Client: What is the target?

Consultant: It is a HEPN domain-containing protein from Streptomyces, possibly just one domain of it. The binding effects described here, like the structures, come from computation, with no laboratory measurements behind them.

Client: Here is the target sequence: MAALRYVLDITQDDVNAALACVSQHARAEKAGSHAANLAFSLYTVAHSLGERIRTRLQLTAAGHHDHDTVVQLRNEWNDLMCCVEPWQGQELFDEQRFRTVEHTNEAGAAFRSYALSQARKFAAGTVAPPL

And here is the starting design, an 86-residue minibinder: SREFREALEEFMQKEGPKGGLAAFLVELIFNVYNDMDDSDEQDRLMVRLLYNIVKGTKKEKDFKKFVKENYPFGDDDEDLEEELES

The two are predicted to dock like this:
Amino acid sequence: MAALRYVLDITQDDVNAALACVSQHARAEKAGSHAANLAFSLYTVAHSLGERIRTRLQLTAAGHHDHDTVVQLRNEWNDLMCCVEPWQGQELFDEQRFRTVEHTNEAGAAFRSYALSQARKFAAGTVAPPL
Amino acid sequence: SREFREALEEFMQKEGPKGGLAAFLVELIFNVYNDMDDSDEQDRLMVRLLYNIVKGTKKEKDFKKFVKENYPFGDDDEDLEEELES
């Protein structure tokens, strides 16, 4: 079993590290290229997730640990982990921080596994262009 | 609007990228944003993100045509409308 983090162990520093990773590598892509376009769309999604996670963390710090807050925090964090995967093994990729937490259903886990595989191939330059 | 989002998702399922990171990113965008408010601001963001994915591909013209025919442009959409015209 991969070492899983519990959702309530996630901190704002973890989120900031993920956003910094995506931001730095997106900015390194050649301006005007399709790779740059994809990376900036990915960063925009990551930033949206980061803002929502910040709100969840504020709620949990205030003592609001209801089911919906915990479930959404987990889902948003695991989606953010999809956003960092293209840069696995590269600068700013923190293997201790960038881990998904427990999956709640088989379909979601399969989707994220496929997505991470494709993102990794994109970063390595081995994924064919879309149709 | 919810009607626009449903039409947009259907269009991307039929005409969008079929594999690779682009297809994953399309699915991620809908997964992340479909559970949010159906505000005009959210619809604009989704259009911009999806345009970045199709820009420079064979599907760019079809995407622009779909948006022009289905998106309810208002006063706040001038920048988006100009981007789609270029």

Where does it sit?

Consultant: On a largely helical surface. One target helix supplies H34, L38, S41, L42, V45, S48 and R52, with D79, C82, F111 and F122 nearby. The binder meets it mainly through its second and third helices.

Client: The opening round makes Y33->L and L49->N in the binder. Y33 hydrogen-bonds to target S48 and rests against it, while L49 touches target S41 and T44, with a backbone hydrogen bond to S41. What happens?

Consultant: The pair scores far below the start, and no reliable pose emerges. Losing an aromatic ring with its hydroxyl could be responsible, as could making a nonpolar contact polar.

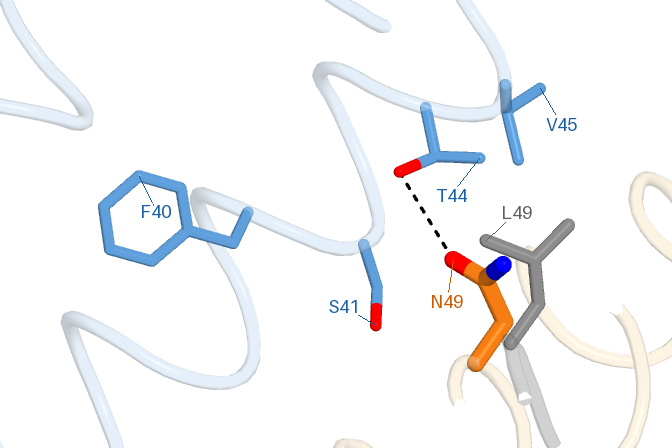
L49->N near target S41, T44 and V45, with the old side chain gray, the new one orange and target residues blue. These views use one predicted model apiece and draw its polar contacts as dashes; the discussion ignores those that don't recur across predictions.

Client: What about Y33->R alone, replacing that same S48 partner?

Consultant: It is predicted to bind more weakly. Arginine still hydrogen-bonds to S48 but no longer nestles against it, although binder E27 picks up target Y114. The hydrogen bond alone seems not to replace tyrosine.

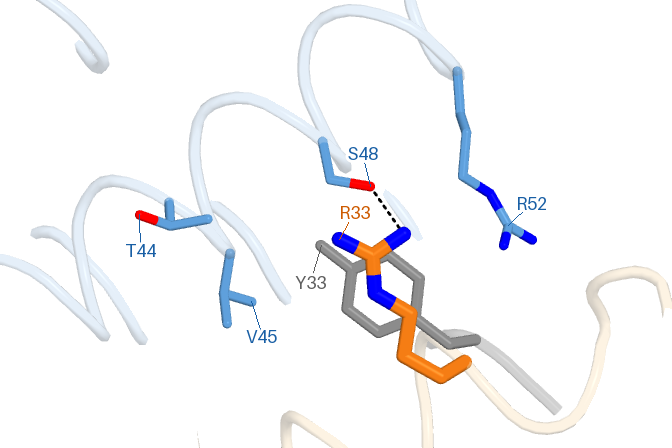
Y33->R beside target V45, S48 and R52.

Client: Next come K18->W and L49->Y. K18 is a loop residue with no lasting target contact, and L49 lies against S41 and T44.

Consultant: The modelled interface deteriorates sharply, leaving the binder's placement uncertain. Either large ring might be hard to accommodate, but their effects cannot be separated.

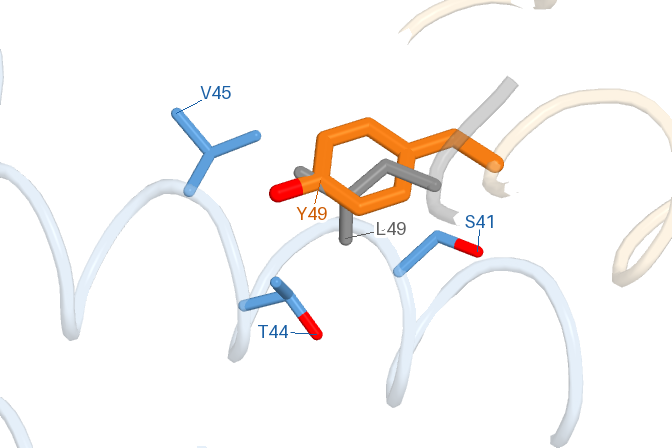
L49->Y with target S41, T44 and V45.

Client: And I53->L? The isoleucine touches target L38, and its backbone hydrogen-bonds to target H34.

Consultant: It scores level with the start, which remains the running best. Leucine keeps the L38 contact, the H34 bond drops out, and binder E27 gains Y114. Another aliphatic side chain of equal size apparently serves here.

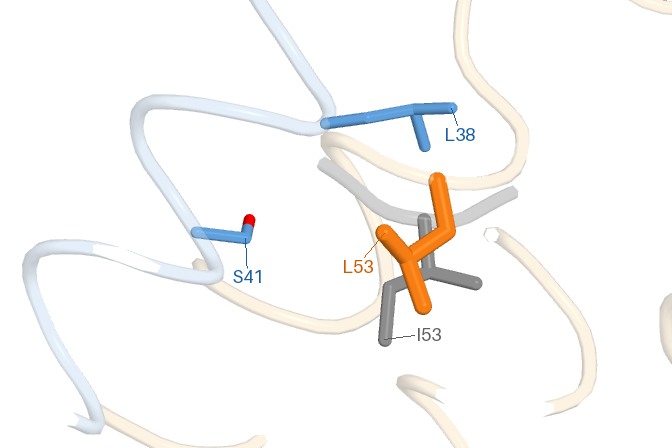
I53->L next to target L38 and S41.

Client: Suppose we make G20->E and L28->F. G20 only grazes target Q118, and L28 leans on target V45.

Consultant: Predicted binding is essentially unchanged, so neither is kept. E20 forms a salt bridge with target K121, and F28 reaches L42, V45, D79, C82, C83 and F111. But binder N31 and N52 lose their hydrogen bonds to D79 and S41, and binder L25 loses L42. The gains and losses may cancel.

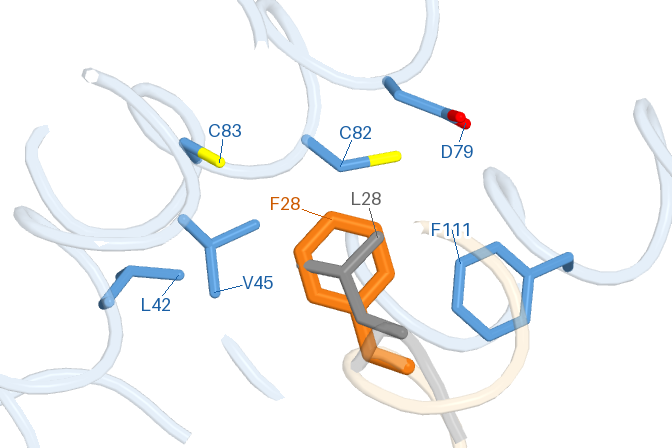
L28->F among target L42, V45, D79, C82, C83 and F111.

Client: How do L25->Q and E27->K fare? L25 sits against target L38, S41 and L42, and E27 against F111.

Consultant: They come out behind in the prediction. Q25 still touches L38 and L42 and hydrogen-bonds to the L38 backbone, but K27 finds no stable partner. The binder's bonds from N52 to S41 and from I53 to H34 vanish, as does its F24 contact with A115. An amide among leucines may be costly, and so may the charge reversal.

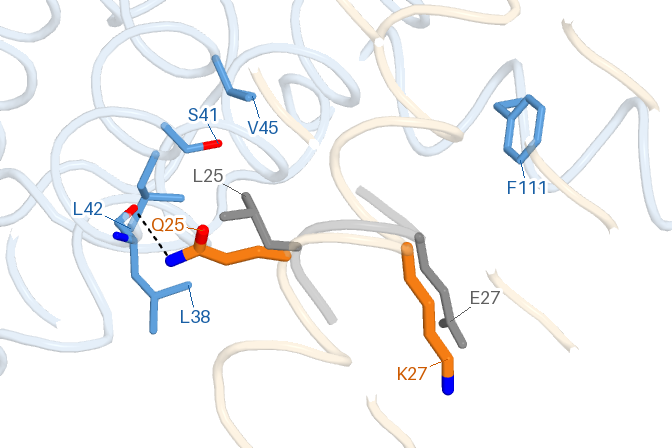
L25->Q and E27->K with target L38, S41, L42, V45 and F111.

Client: What does Y33->I do to the spot where tyrosine meets S48?

Consultant: This single edit is predicted to diminish binding greatly, and the complex cannot be modelled with confidence. Isoleucine is short, branched and without a polar tip, so it probably offers neither tyrosine's reach nor its hydrogen bond.

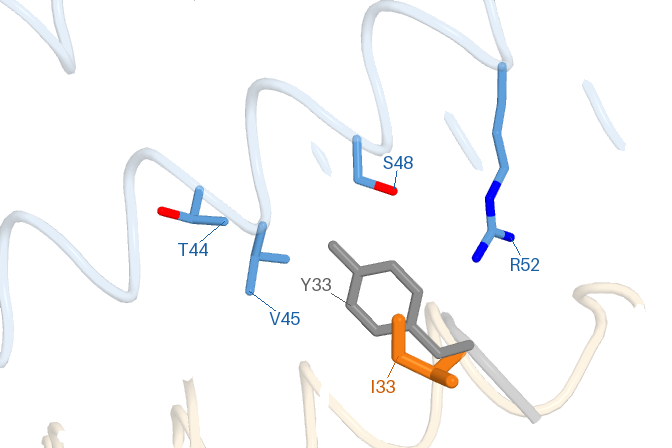
Y33->I near target T44, V45, S48 and R52.

Client: Next door is V32->F. The valine touches target L49 and makes a backbone hydrogen bond to R52.

Consultant: That scores below the running best. The ring spreads over target S48, L49 and R52, and binder P17, E27 and T57 gain contacts elsewhere. Yet the R52 bond goes, and Y33 stops resting on S48. The added bulk may crowd its neighbour, so more contacts need not mean a better fit.

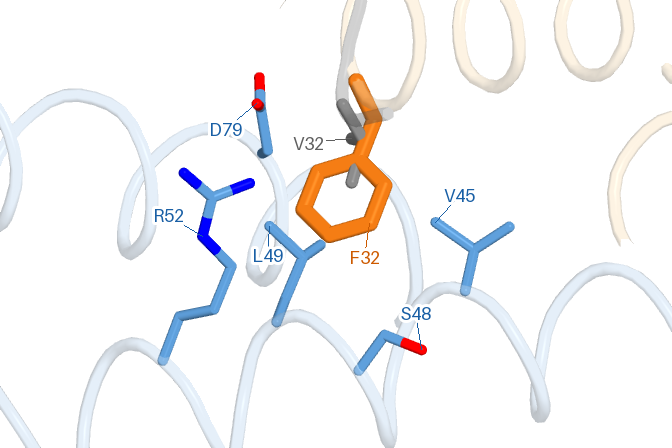
V32->F alongside target S48, L49 and R52.

Client: Consider P17->I with K18->G. Neither of these binder loop residues holds a persistent target contact.

Consultant: The variant falls far behind in the prediction, with no dependable pose. The contacts do not explain this. Removing a rigid proline and adding a flexible glycine might loosen the loop leading into the second helix.

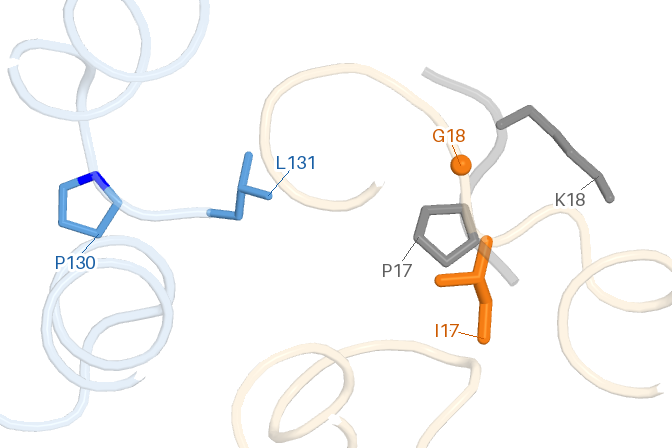
P17->I and K18->G near target P130 and L131.

Client: What about E27->D, where the glutamate lies against F111?

Consultant: The modelled interface improves, and this becomes the running best. Aspartate keeps F111 and adds a hydrogen bond to target Y114, while binder T57 now touches H34. Being one carbon shorter probably places the carboxylate better for the tyrosine hydroxyl.

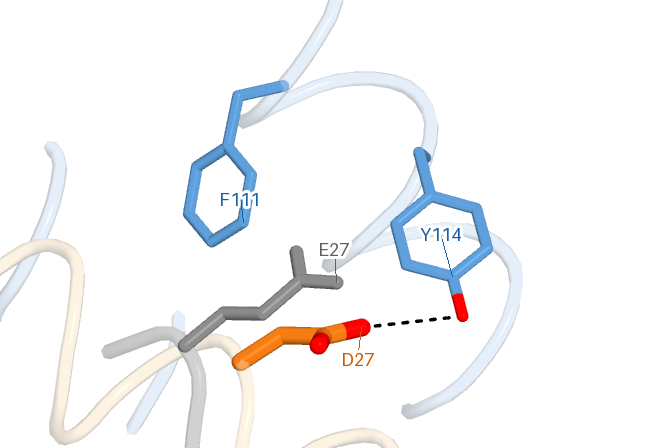
E27->D with target F111 and Y114.

Client: With D27 in place, we have A22->G and L28->A. A22 brushes target L38, and L28 contacts V45.

Consultant: Together they are predicted to bind much more weakly. G22 has no consistent contact, A28 scarcely reaches V45, and binder I53 and T57 both let go of H34. Alanine may leave a hollow at the interface, and glycine may weaken the helix.

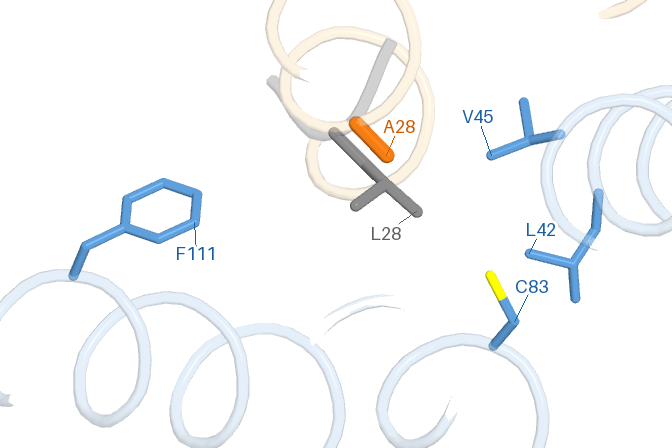
L28->A facing target L42, V45, C83 and F111.

Client: Then F24->G and M36->Y? F24 lies against target C82 and A115, and M36 against R52.

Consultant: The prediction shows no real change, and the running best stands. G24 loses the ring's contacts, Y36 stays on R52, and the pose shifts. Binder N52 gains target N37, while L21 leaves L38, and D27 and N31 leave F111. Tyrosine or the shift could be compensating, so this does not show that F24 is dispensable.

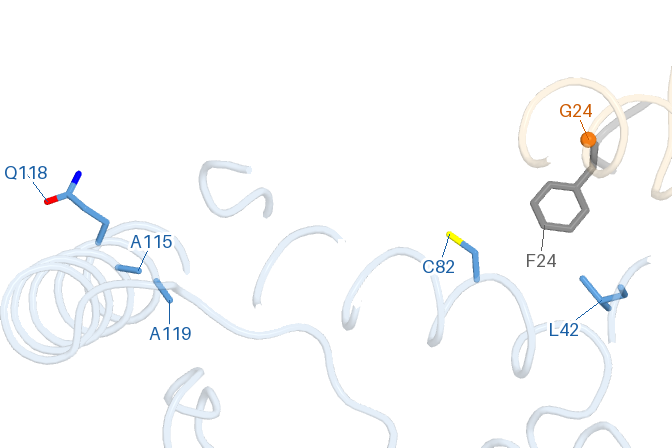
F24->G with target L42, C82, A115 and Q118.

Client: Another round pairs G20->Y with F24->M. G20 skims Q118, and F24 has C82 and A115 as its partners.

Consultant: It scores far below the running best and yields no trustworthy pose. Since position 24 accepted even glycine in another pairing, the bulky tyrosine in the loop is a suspect, though it is never tried alone.

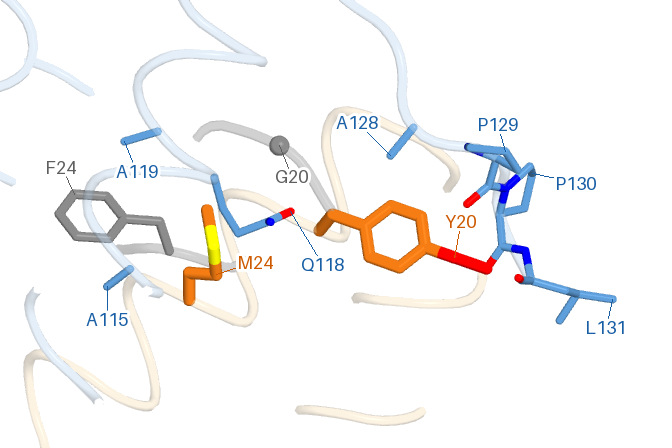
G20->Y and F24->M near target A115, Q118, P130 and L131.

Client: What follows from L25->P and L28->N? In the running best, L25 touches L38 and L42, and L28 touches V45.

Consultant: Predicted binding is greatly diminished, and the binder has no well-defined placement. Proline tends to break a helix, and asparagine puts a polar group against a nonpolar patch. Either could account for it.

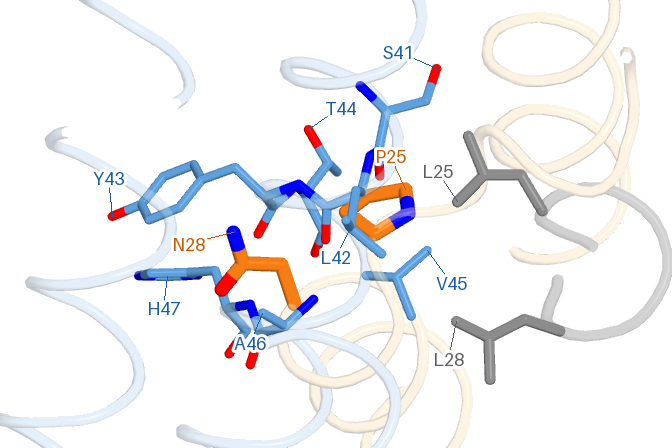
L25->P and L28->N, laid onto the earlier design's pose, with target S41, L42 and V45.

Client: How about L21->F and K58->E? L21 contacts target L38 and F122, while K58, in a loop, makes no regular contact.

Consultant: The pair comes out ahead in the prediction and joins D27 in the running best. F21 keeps both partners and adds target P86. Binder F24 trades C82 for Y114, and N52 gains N37. The ring plausibly fills this hydrophobic pocket better. E58 stays clear of the target, though its charge could contribute.

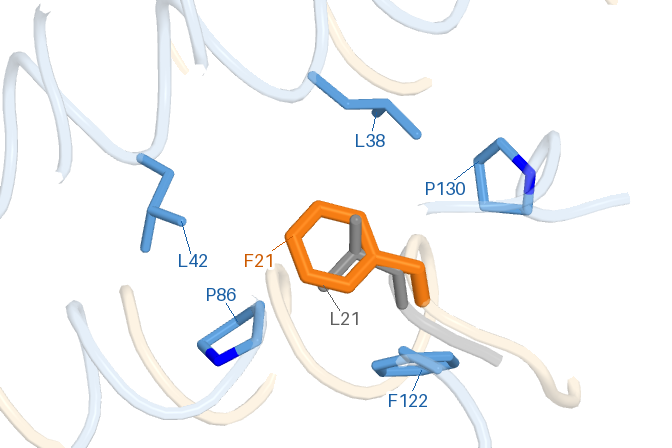
L21->F amid target L38, L42, P86 and F122.

Client: On that design, take Y33->M and M36->Q. Y33 now touches V45 as well as S48, keeping its hydrogen bond, and M36 rests on R52.

Consultant: The modelled interface deteriorates. M33 retains only V45, and Q36 does not hold R52. Both losses may count, and the result fits the idea that position 33 favors packing and hydrogen bonding together.

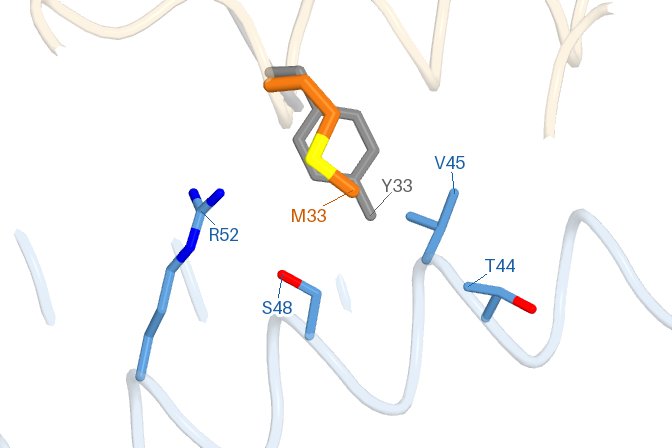
Y33->M beside target V45, S48 and R52.

Client: And L28->M with I53->V? L28 currently touches V45 and F111, while I53 touches L38 and bonds to H34 through its backbone.

Consultant: These edits are predicted to boost binding, and both are kept. M28 gives up V45 but contacts L42, C82 and F111, while V53 preserves both interactions. Binder F24 gains L42 and P86 and loses Y114. Binder L49 loses its S41 hydrogen bond, and N52 its N37 contact. Flexible methionine may fit the pocket better, although valine's share is unknown.

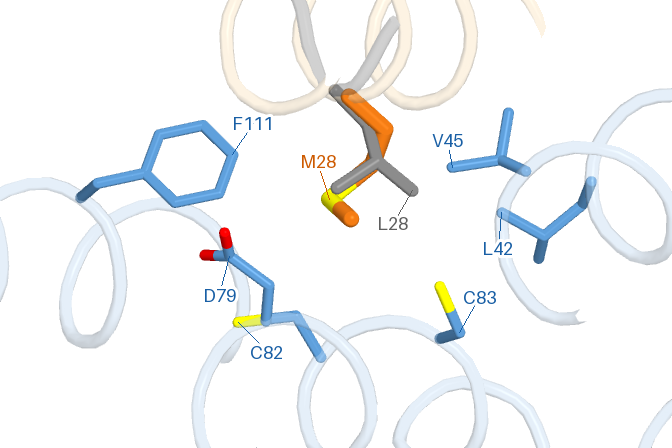
L28->M among target L42, V45, C82 and F111.

Client: Which design is best overall?

Consultant: That one, carrying L21->F, E27->D, L28->M, I53->V and K58->E. It scores far above the start, with a confidently predicted interface. Its sequence is: SREFREALEEFMQKEGPKGGFAAFLVDMIFNVYNDMDDSDEQDRLMVRLLYNVVKGTEKEKDFKKFVKENYPFGDDDEDLEEELES

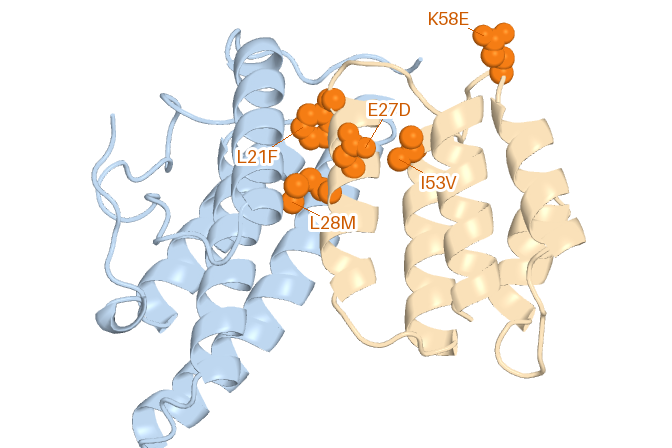
The whole final complex, with the target pale blue, the binder pale orange and side chains that differ from the start as orange spheres.

Client: So what does this target want from a binder?

Consultant: The predictions favor a hydrophobic face on the second helix. Binder F21 sits among target L38, A39, L42, P86, W87, F122 and V127. Beside it, F24, L25 and M28 converge on L42. Position 28 appears to need a sizeable nonpolar side chain, with methionine in the best design. On the third helix, leucine at 49 covers S41 and T44, and isoleucine, leucine or valine at 53 meets L38.

Around that core, they favor well-placed polar groups: aspartate at 27 for target Y114, and tyrosine at 33 for S48 and V45, both supported by single edits. The asparagines at 31 and 52 bond to D79 and S41, and M36 covers R52, though none is changed alone.

They argue against replacing Y33 or putting a bulky ring at 32. With less certainty, since the edits come in pairs, they also disfavor small or polar residues at 28, proline or glutamine at 25, asparagine or tyrosine at 49, and remodelling the loop at 17 and 18.